Shaping a nanobody against the methyltransferase RsmD

The surface this nanobody covers is made mostly of loops, with a few strand residues, several of them aromatic, alongside. It belongs to the 16S rRNA (guanine(966)-N(2))-methyltransferase RsmD of a Bacillota bacterium.

Target sequence: MRIITGTAKGHRLKSLKGQQTRPTADRVKEAVFNVLNPVIAGSHFLDLFAGTGNVGIEALSRGAEYAIFIDENPAACQVIKENLEKTRLLDRAEVYRQDARRAIEILSRRGKQFTLIFVDPPYRQGLVEPVLRLIDQNNLLVQAGWIIVESGANEQLPETVGRLSLFRRATYGDTRISYYQLGGVSPLANQRGEDRRMI

Starting nanobody: EVQLAESGGGLVEPGGSLRLSCAASGRGFRIILMGWGRQAPGKQRELVATITSRGGTFYVDSVKGRFTISRDNAKNTVYLQMNSLKPEDTAVYYCNAVFSRNGRIVGNSWGQGTQVTVSS

Backbone model:
């Protein structure tokens, strides 16, 4: 995998041996970042199933302010750190070995929020909706922020999860990219600023 | 403490124009993302346009080519120029801003809203 654009353009990222991971294809990554182009510079980015860091490092290369990388596989975390060093982006990143669901709770307790969250769990294991629900419940996404979900092309993903609403979808061969934002009417917006317990 | 103040809403005929403003006030913050959302009667609030601190812009498809978002970083103010207005643009328009302090997001709030009505 190569960094397509930005300060690390053309760098070849180290991958994991064998077929234990499947990085986002360069074609799909290019298409995603064309959509993200207007919002990537200055972003606070979460790569929640980071693998080799392919997506989060591209975000940093294109001017993301900061990125957090989560992967439960210690070999993947080591590869992410090596790729961040190789691209000279380590000082704008944190890498945590952690389960994604637990990481959401920990990041929330630390008061972290993000303008962009990338979610690429193993395909067809029913992980997307639970992860989206936890992101919403833990308030990790800012109001003008996006969640980008990579899934198998034939996976059914919900149009809404809590306050999250699907606003864009694109399919690239066997891969589907779904874009969510916070939507819907906040109870506070409907209540003239009074008691916030009424949901 | 950061406060958002919207202005510029009103009644306009179809095809007309309005310019919305939103000023952010407060101390010790950096605005990293600003935007406009809107809520039509009986509908959910939807994002309309955003602008980053570095000037990157995003528009939902329904307003592309008609609406322009801009910002004046010296005044901590975001603008939404709305041209070729249609009845379906009728909504309360809300300003949103994401604030950071010391490299950490510390606030993400909506303003009080300003009414835009496009007469049919």
């Amino acid at each position: 995998m190569r960094i397509i654009t930005g300060t690390a353009k053309g760098h070849r990222l180290k991958s994991l041996k064998g077929q234990q991971t499947r990085p986002t294809a360069d074609r799909v990554k290019e298409a995603v970042f064309n959509v993200l182009n207007p919002v990537i510079a200055g972003s606070h980015f979460l790569d929640l199933f980071a693998g080799t860091g392919n997506v989060g490092i591209e975000a940093l290369s294109r001017g993301a302010e900061y990125a957090i990388f989560i992967d439960e596989n210690p070999a993947a975390c080591q590869v992410i750190k090596e790729n961040l060093e190789k691209t000279r982006l380590l000082d704008r990143a944190e890498v945590y070995r952690q389960d994604a669901r637990r990481a959401i709770e920990i990041l929330s307790r630390r008061g972290k929020q993000f303008t962009l969250i990338f979610v690429d769990p193993p395909y067809r294991q029913g992980l997307v909706e639970p992860v989206l629900r936890l992101i919403d419940q833990n308030n990790l996404l800012v109001q003008a922020g996006w969640i980008i979900v990579e899934s198998g092309a034939n996976e059914q993903l919900p149009e809404t999860v809590g306050r999250l609403s699907l606003f864009r979808r694109a399919t690239y061969g066997d891969t589907r990219i779904s874009y969510y934002q916070l939507g819907g009417v906040s109870p506070l917006a409907n209540q003239r600023g009074e008691d916030r317990r009424m949901i | 403490e950061v406060q958002l103040a919207e202005s510029g809403g009103g009644l306009v005929e179809p095809g007309g124009s309005l310019r919305l403003s939103c000023a952010a006030s407060g101390r010790g913050f950096r605005i990293i993302l600003m935007g406009w959302g809107r809520q039509a009667p009986g509908k959910q609030r939807e994002l309309v346009a955003t602008i980053t601190s570095r000037g990157g812009t995003f528009y939902v498809d329904s307003v592309k080519g008609r609406f322009t978002i801009s910002r004046d970083n010296a005044k901590n103010t975001v603008y939404l120029q709305m041209n070729s207005l249609k009845p379906e643009d009728t909504a309360v328009y809300y300003c949103n801003a994401v604030f950071s302090r010391n490299g950490r997001i510390v606030g993400n709030s909506w303003g009080q809203g300003t009414q835009v009505t496009v007469s049919s």

Every structure and outcome here reflects a computer model's view of the interface, and none is a laboratory measurement. Residues are numbered sequentially along each chain, not by an antibody scheme. Each step makes substitutions in the running best, initially the starting nanobody, and is compared with it.

G56, in the binder's CDR2, only grazes target P38. What happens when G56V gives it a branched side chain?

Prediction: The substitution is strongly disfavored by the calculation, which finds no reliable placement for the binder. So faint a contact does not explain this, but the loop may need glycine's small size or backbone freedom.

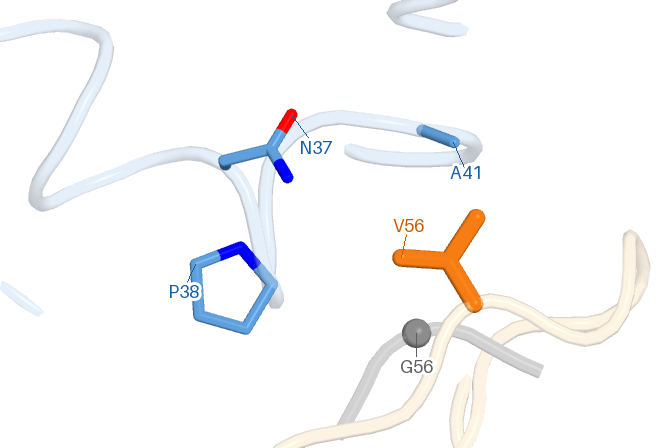
G56V, with the old residue in gray, the new one in orange, and target N37, P38 and A41 in blue. Only one of the repeated predictions is pictured each time, with dashes for its possible hydrogen bonds; a bond that most other predictions lack is treated as absent in the text.

In CDR3, N108 rests against target V142 and Q143 and hydrogen bonds to the Q143 backbone. Does the hydrophobic N108I suit this spot?

Prediction: It scores far below the running best. The complex is too uncertain for new contacts to be read. A purely nonpolar side chain may be a poor neighbor for the polar backbone of this target loop.

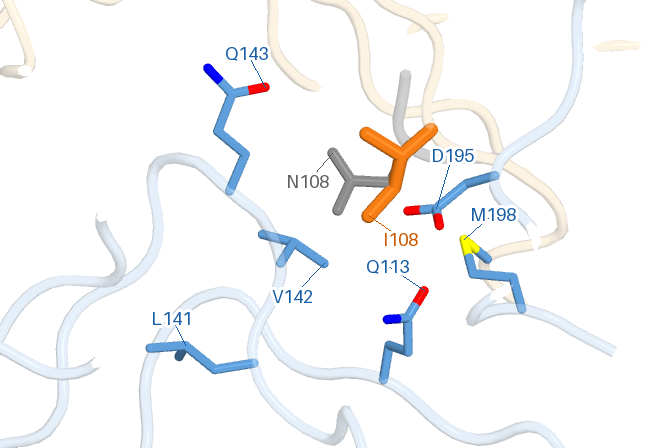
N108I near target Q113, V142 and Q143.

The ring of F58, in CDR2, lies against target P38 and W146. How does the smaller, polar F58N fare?

Prediction: It is expected to hurt. Asparagine still meets W146 but loses P38, and a new salt bridge from binder R30 to target E65 does not compensate. An amide probably covers the tryptophan less well than a ring does.

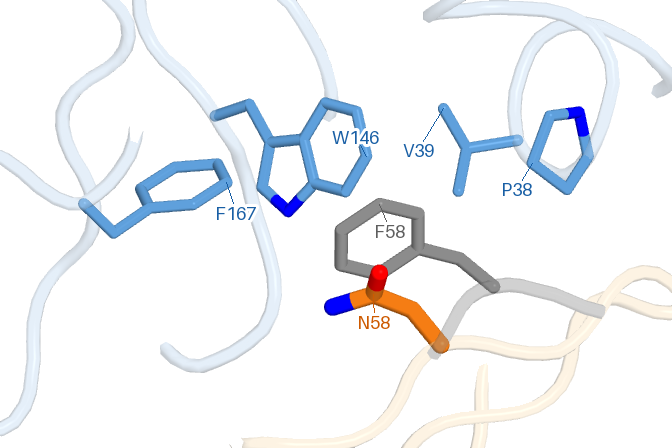
F58N with target P38, V39, W146 and F167.

Binder N108 still has its packing on target V142 and Q143 and its backbone hydrogen bond. What does N108T do?

Prediction: It scores about level with the running best and is not kept. Threonine only brushes V142 and lacks the hydrogen bond, so that bond seems dispensable here. Threonine branches as isoleucine does, which suggests that its hydroxyl or smaller size makes the difference between them.

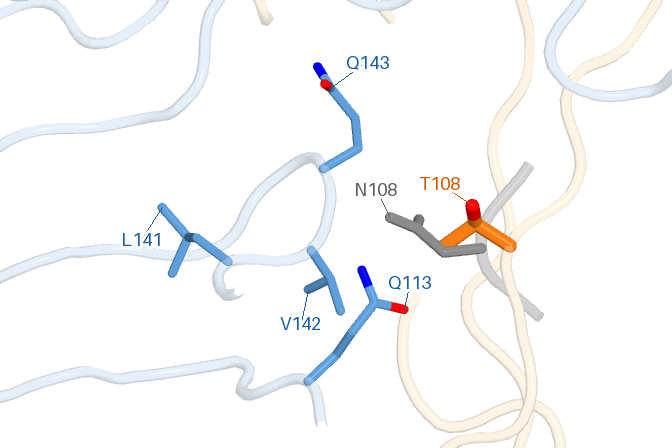
N108T beside target Q113, L141, V142 and Q143.

T52, in CDR2, leans on target V39. What follows when T52N puts an amide there?

Prediction: The substitution is predicted to improve binding, and it joins the running best. N52 trades the V39 contact for hydrogen bonds to the backbone of target P38 and A41. Loops often leave backbone groups unpaired, and asparagine probably reaches ones that the shorter threonine cannot.

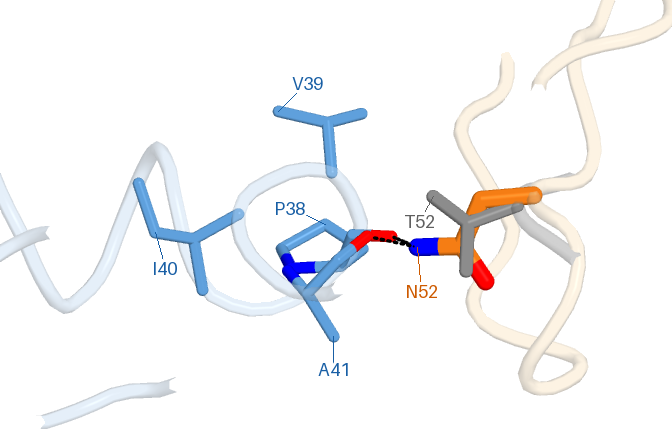
T52N with target P38, V39, I40 and A41.

With N52 in place, binder F58 rests on target W146. Does adding a hydroxyl through F58Y matter?

Prediction: The change is computed to be roughly neutral, and phenylalanine stays. Tyrosine meets W146 too, so the shared ring appears to do the work.

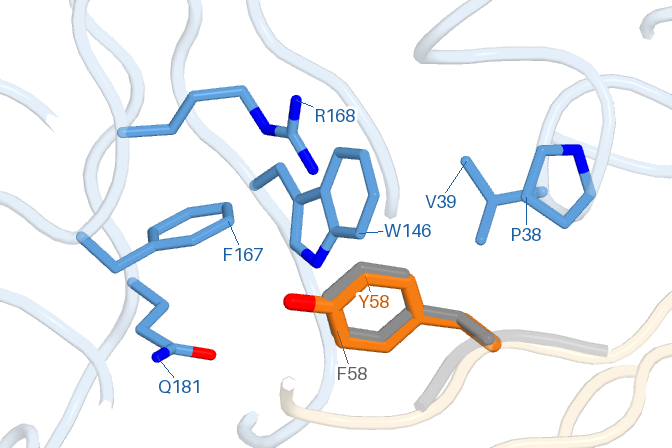
F58Y among target P38, W146, F167 and Q181.

Leucine is hydrophobic but has no ring. How does F58L fare in the binder's contact with target W146?

Prediction: It scores below the running best. L58 still touches W146, but the binder shifts, and its R30 again pairs with target E65. Taken with asparagine and tyrosine, this suggests that the position needs a flat aromatic face more than hydrophobicity alone.

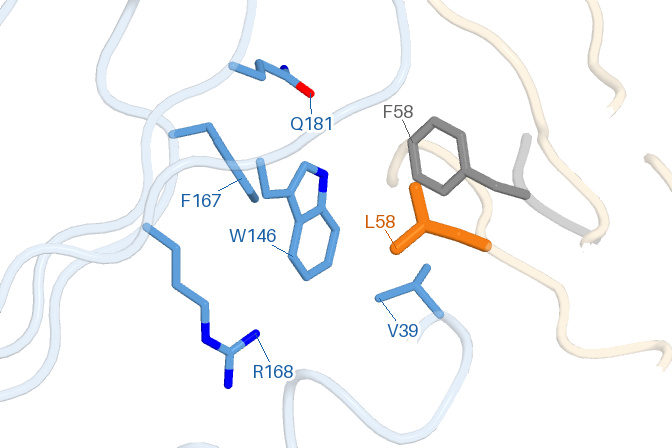
F58L near target V39, W146 and F167.

T50, in CDR2, has only glancing contact with target V39 and A144. What comes of the longer reach of T50R?

Prediction: It is expected to hurt badly, and no dependable binding arrangement emerges. Arginine likely brings too much bulk, and an unpaired charge, between two nonpolar residues. Light contact need not mean spare room.

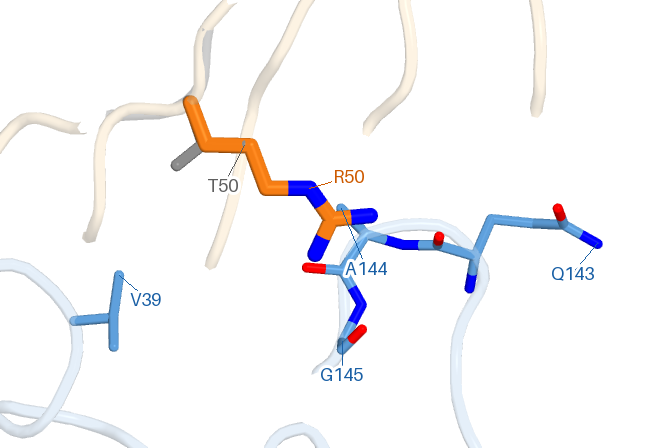
T50R laid onto the earlier design's pose, with target V39, Q143, A144 and G145.

L33, in CDR1, sits against target A144, while binder N52 bonds to the backbone of target P38 and A41. What is the effect of L33W/N52V?

Prediction: The pair is computed to be highly unfavorable, leaving the binder's position unresolved. Valine cannot make side-chain hydrogen bonds, and tryptophan may crowd A144, but their effects cannot be separated.

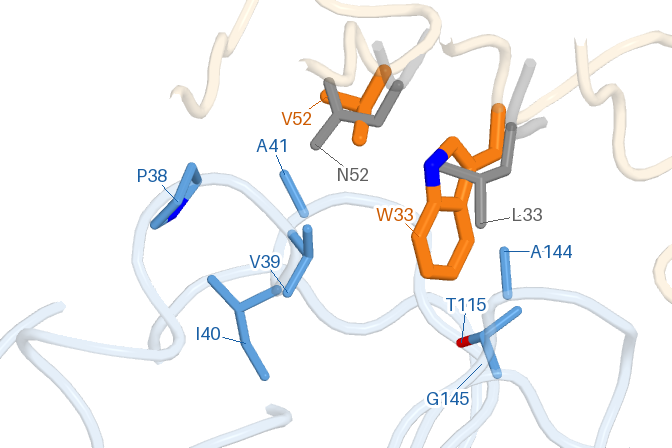
L33W/N52V with target P38, V39, A41 and A144.

N52D/T57L places a charge at that same hydrogen-bonding position and replaces binder T57, which just skims target P38. How does this combination compare?

Prediction: It scores far below the running best, with no trustworthy complex. Aspartate resembles asparagine in shape but cannot donate a hydrogen bond to a backbone carbonyl. That is a plausible cause, although T57L could also be responsible.

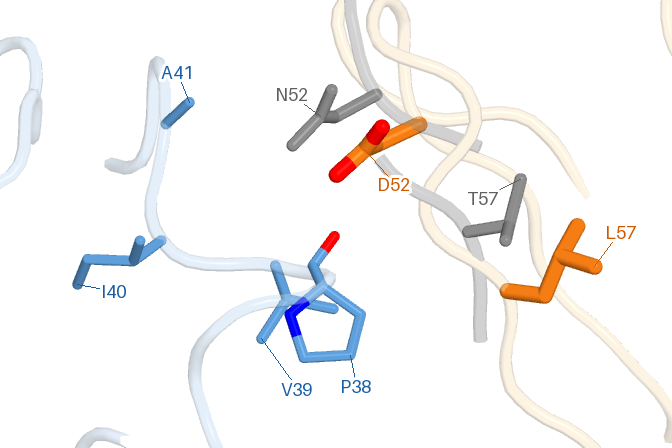
N52D/T57L beside target P38, V39, I40 and A41.

G103, in CDR3, lies just within reach of target H44 and Y66. What happens when G103F adds a large ring?

Prediction: It is favored by the calculation and carried forward. F103 lies against target E65 and Y66. Binder R30 forms a salt bridge with E65, binder S100 hydrogen bonds to the same glutamate, and binder R104 bonds to the backbone of target R110. Meanwhile, binder W110 loses its hydrogen bond to target Q143. The ring probably covers unused surface and helps settle the neighboring loops.

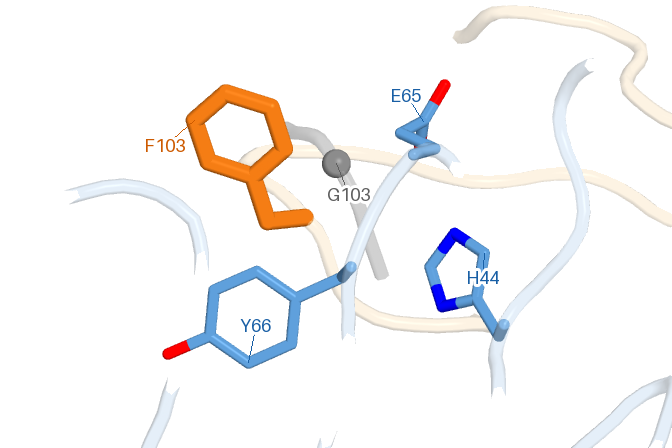
G103F with target H44, E65 and Y66.

R54, in CDR2, contacts target A41. Binder N108 still lies on target V142 and Q143, though now without its hydrogen bond. Where does R54G/N108D lead?

Prediction: The pair scores above the running best and replaces it. G54 scarcely reaches A41, while D108 keeps both packing contacts and bonds to the Q143 backbone. Binder N52 also regains its bond to the A41 backbone, which had lapsed. Aspartate may be a better acceptor for a backbone NH, and glycine may let CDR2 settle, but neither can be credited alone.

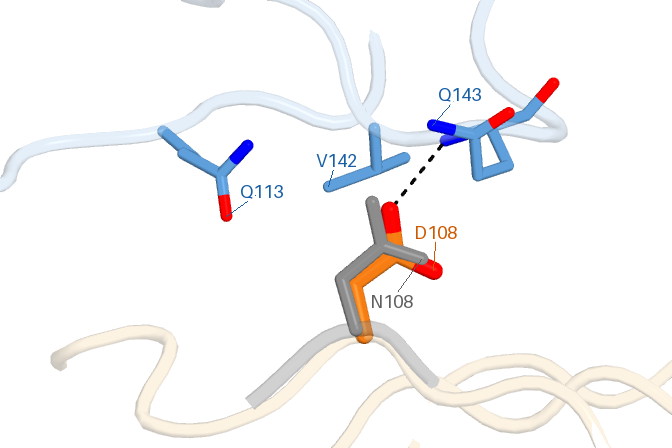
N108D with target Q113, V142 and Q143.

Binder T57 remains at the edge of target P38, and binder D108 has the packing and hydrogen bond just described. What does T57P/D108N bring?

Prediction: It is predicted to impair binding. P57 hardly touches P38, and N108 keeps the packing but drops the bond to Q143. Binder F58 gains contact with P38, while N52 loses both its packing and its bond to target A41. The cause could be proline's constraint on CDR2, the loss of aspartate, or both.

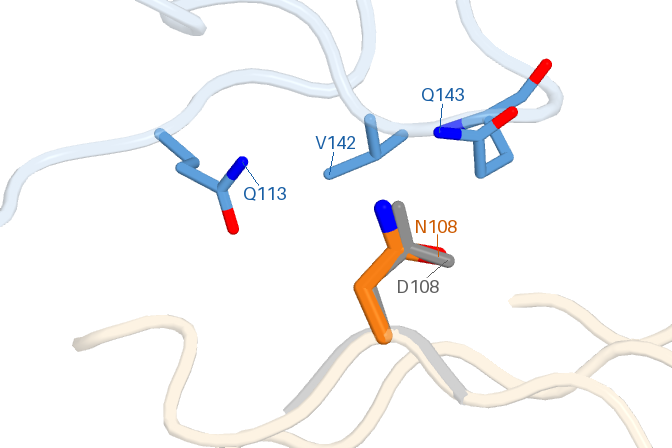
D108N with target Q113, V142 and Q143.

In the running best, N52 bonds to the backbone of target P38 and A41 and also rests against A41. How does the much larger N52W compare?

Prediction: It is computed to be unfavorable. Tryptophan reaches target V39, T115 and L116, and the binder moves. Binder S53 picks up a bond to the A41 backbone, and F58 meets target P38 and V39. These gains apparently do not repay the loss of asparagine's compact, hydrogen-bonded fit.

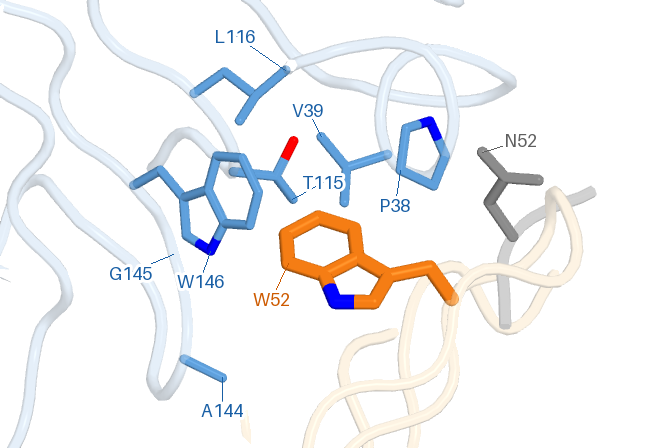
N52W among target P38, V39, T115 and L116.

Binder G56 still makes only slight contact with target P38. What about a long, flexible side chain, as in G56R?

Prediction: The calculation disfavors it. Arginine lies along target N37 and P38, but binder N52 loses its packing and hydrogen bond at target A41. Since valine also scores lower, a side chain here may disturb the shape of CDR2.

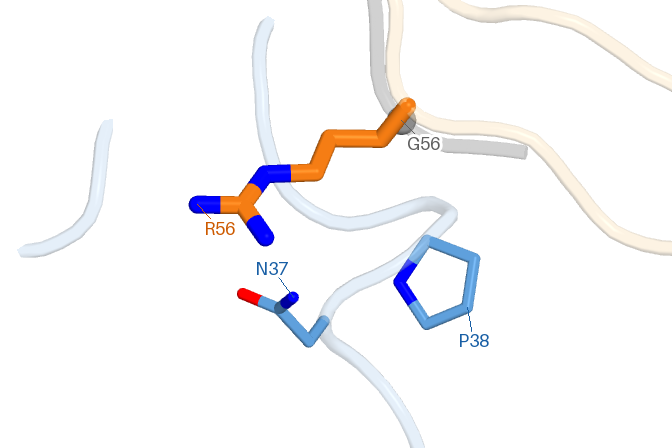
G56R beside target N37 and P38.

I32, in CDR1, presses against target H44. What results when I32Y offers that histidine an aromatic partner?

Prediction: It is predicted to impair binding severely. Tyrosine contacts target G42 instead of H44. Binder N52 loses its hold on target A41, and binder I105 loses target F114. The longer side chain probably does not fit where isoleucine does, disturbing both of the other CDRs.

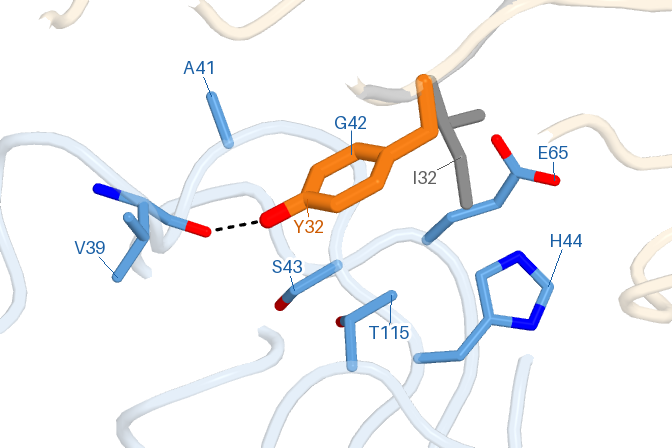
I32Y with target A41, G42, H44 and E65.

Binder F58 now lies against both W146 and F167 of the target. Does F58Y behave differently in this setting?

Prediction: It again scores about the same as the running best and is not adopted. Tyrosine keeps both aromatic partners, and its hydroxyl adds no evident benefit.

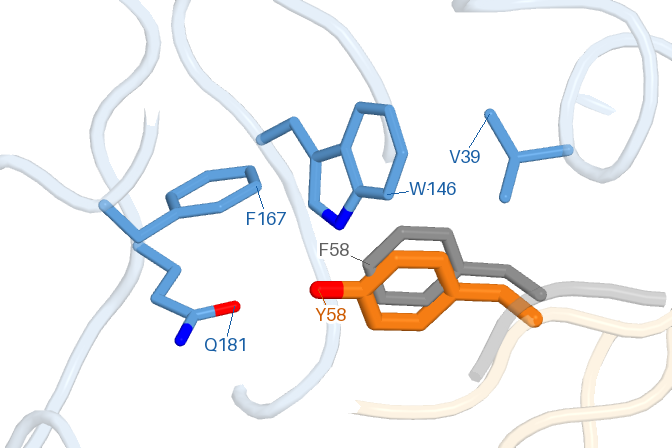
F58Y with target V39, W146, F167 and Q181.

The best design overall carries T52N/R54G/G103F/N108D. It scores far above the starting nanobody, and its interface is predicted with confidence.

Final nanobody: EVQLAESGGGLVEPGGSLRLSCAASGRGFRIILMGWGRQAPGKQRELVATINSGGGTFYVDSVKGRFTISRDNAKNTVYLQMNSLKPEDTAVYYCNAVFSRNFRIVGDSWGQGTQVTVSS

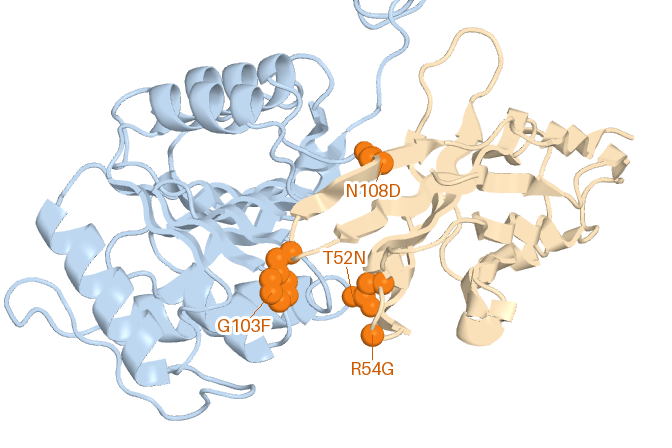
The whole final complex, with the target in pale blue, the binder in pale orange, and side chains that differ from the start as orange spheres.

The predictions favor a binder that meets this target's loop backbones with small polar side chains and its aromatic residues with rings. Asparagine at binder position 52 bonds to the backbone of target P38 and A41. Aspartate at 108, favored together with glycine at 54, bonds to the backbone of target Q143. Phenylalanine or tyrosine at 58 covers target W146 and F167, while phenylalanine at 103 lies on target Y66 and E65, with binder R30 and S100 as polar partners for that glutamate.

Aliphatic side chains supply much of the remaining modelled interface: binder I32 on target H44, L33 and L47 on target A144, and V98 and I105 on target V142. Of these, only I32 is tested alone, and isoleucine is strongly preferred to tyrosine.

The predictions argue against replacing the binder's G56, removing the ring at 58, or placing arginine at 50, tryptophan at 52 or isoleucine at 108. Added bulk is favored at 103, where it comes with new polar contacts nearby, and disfavored where it costs the hydrogen bonds that N52 makes to the target's backbone.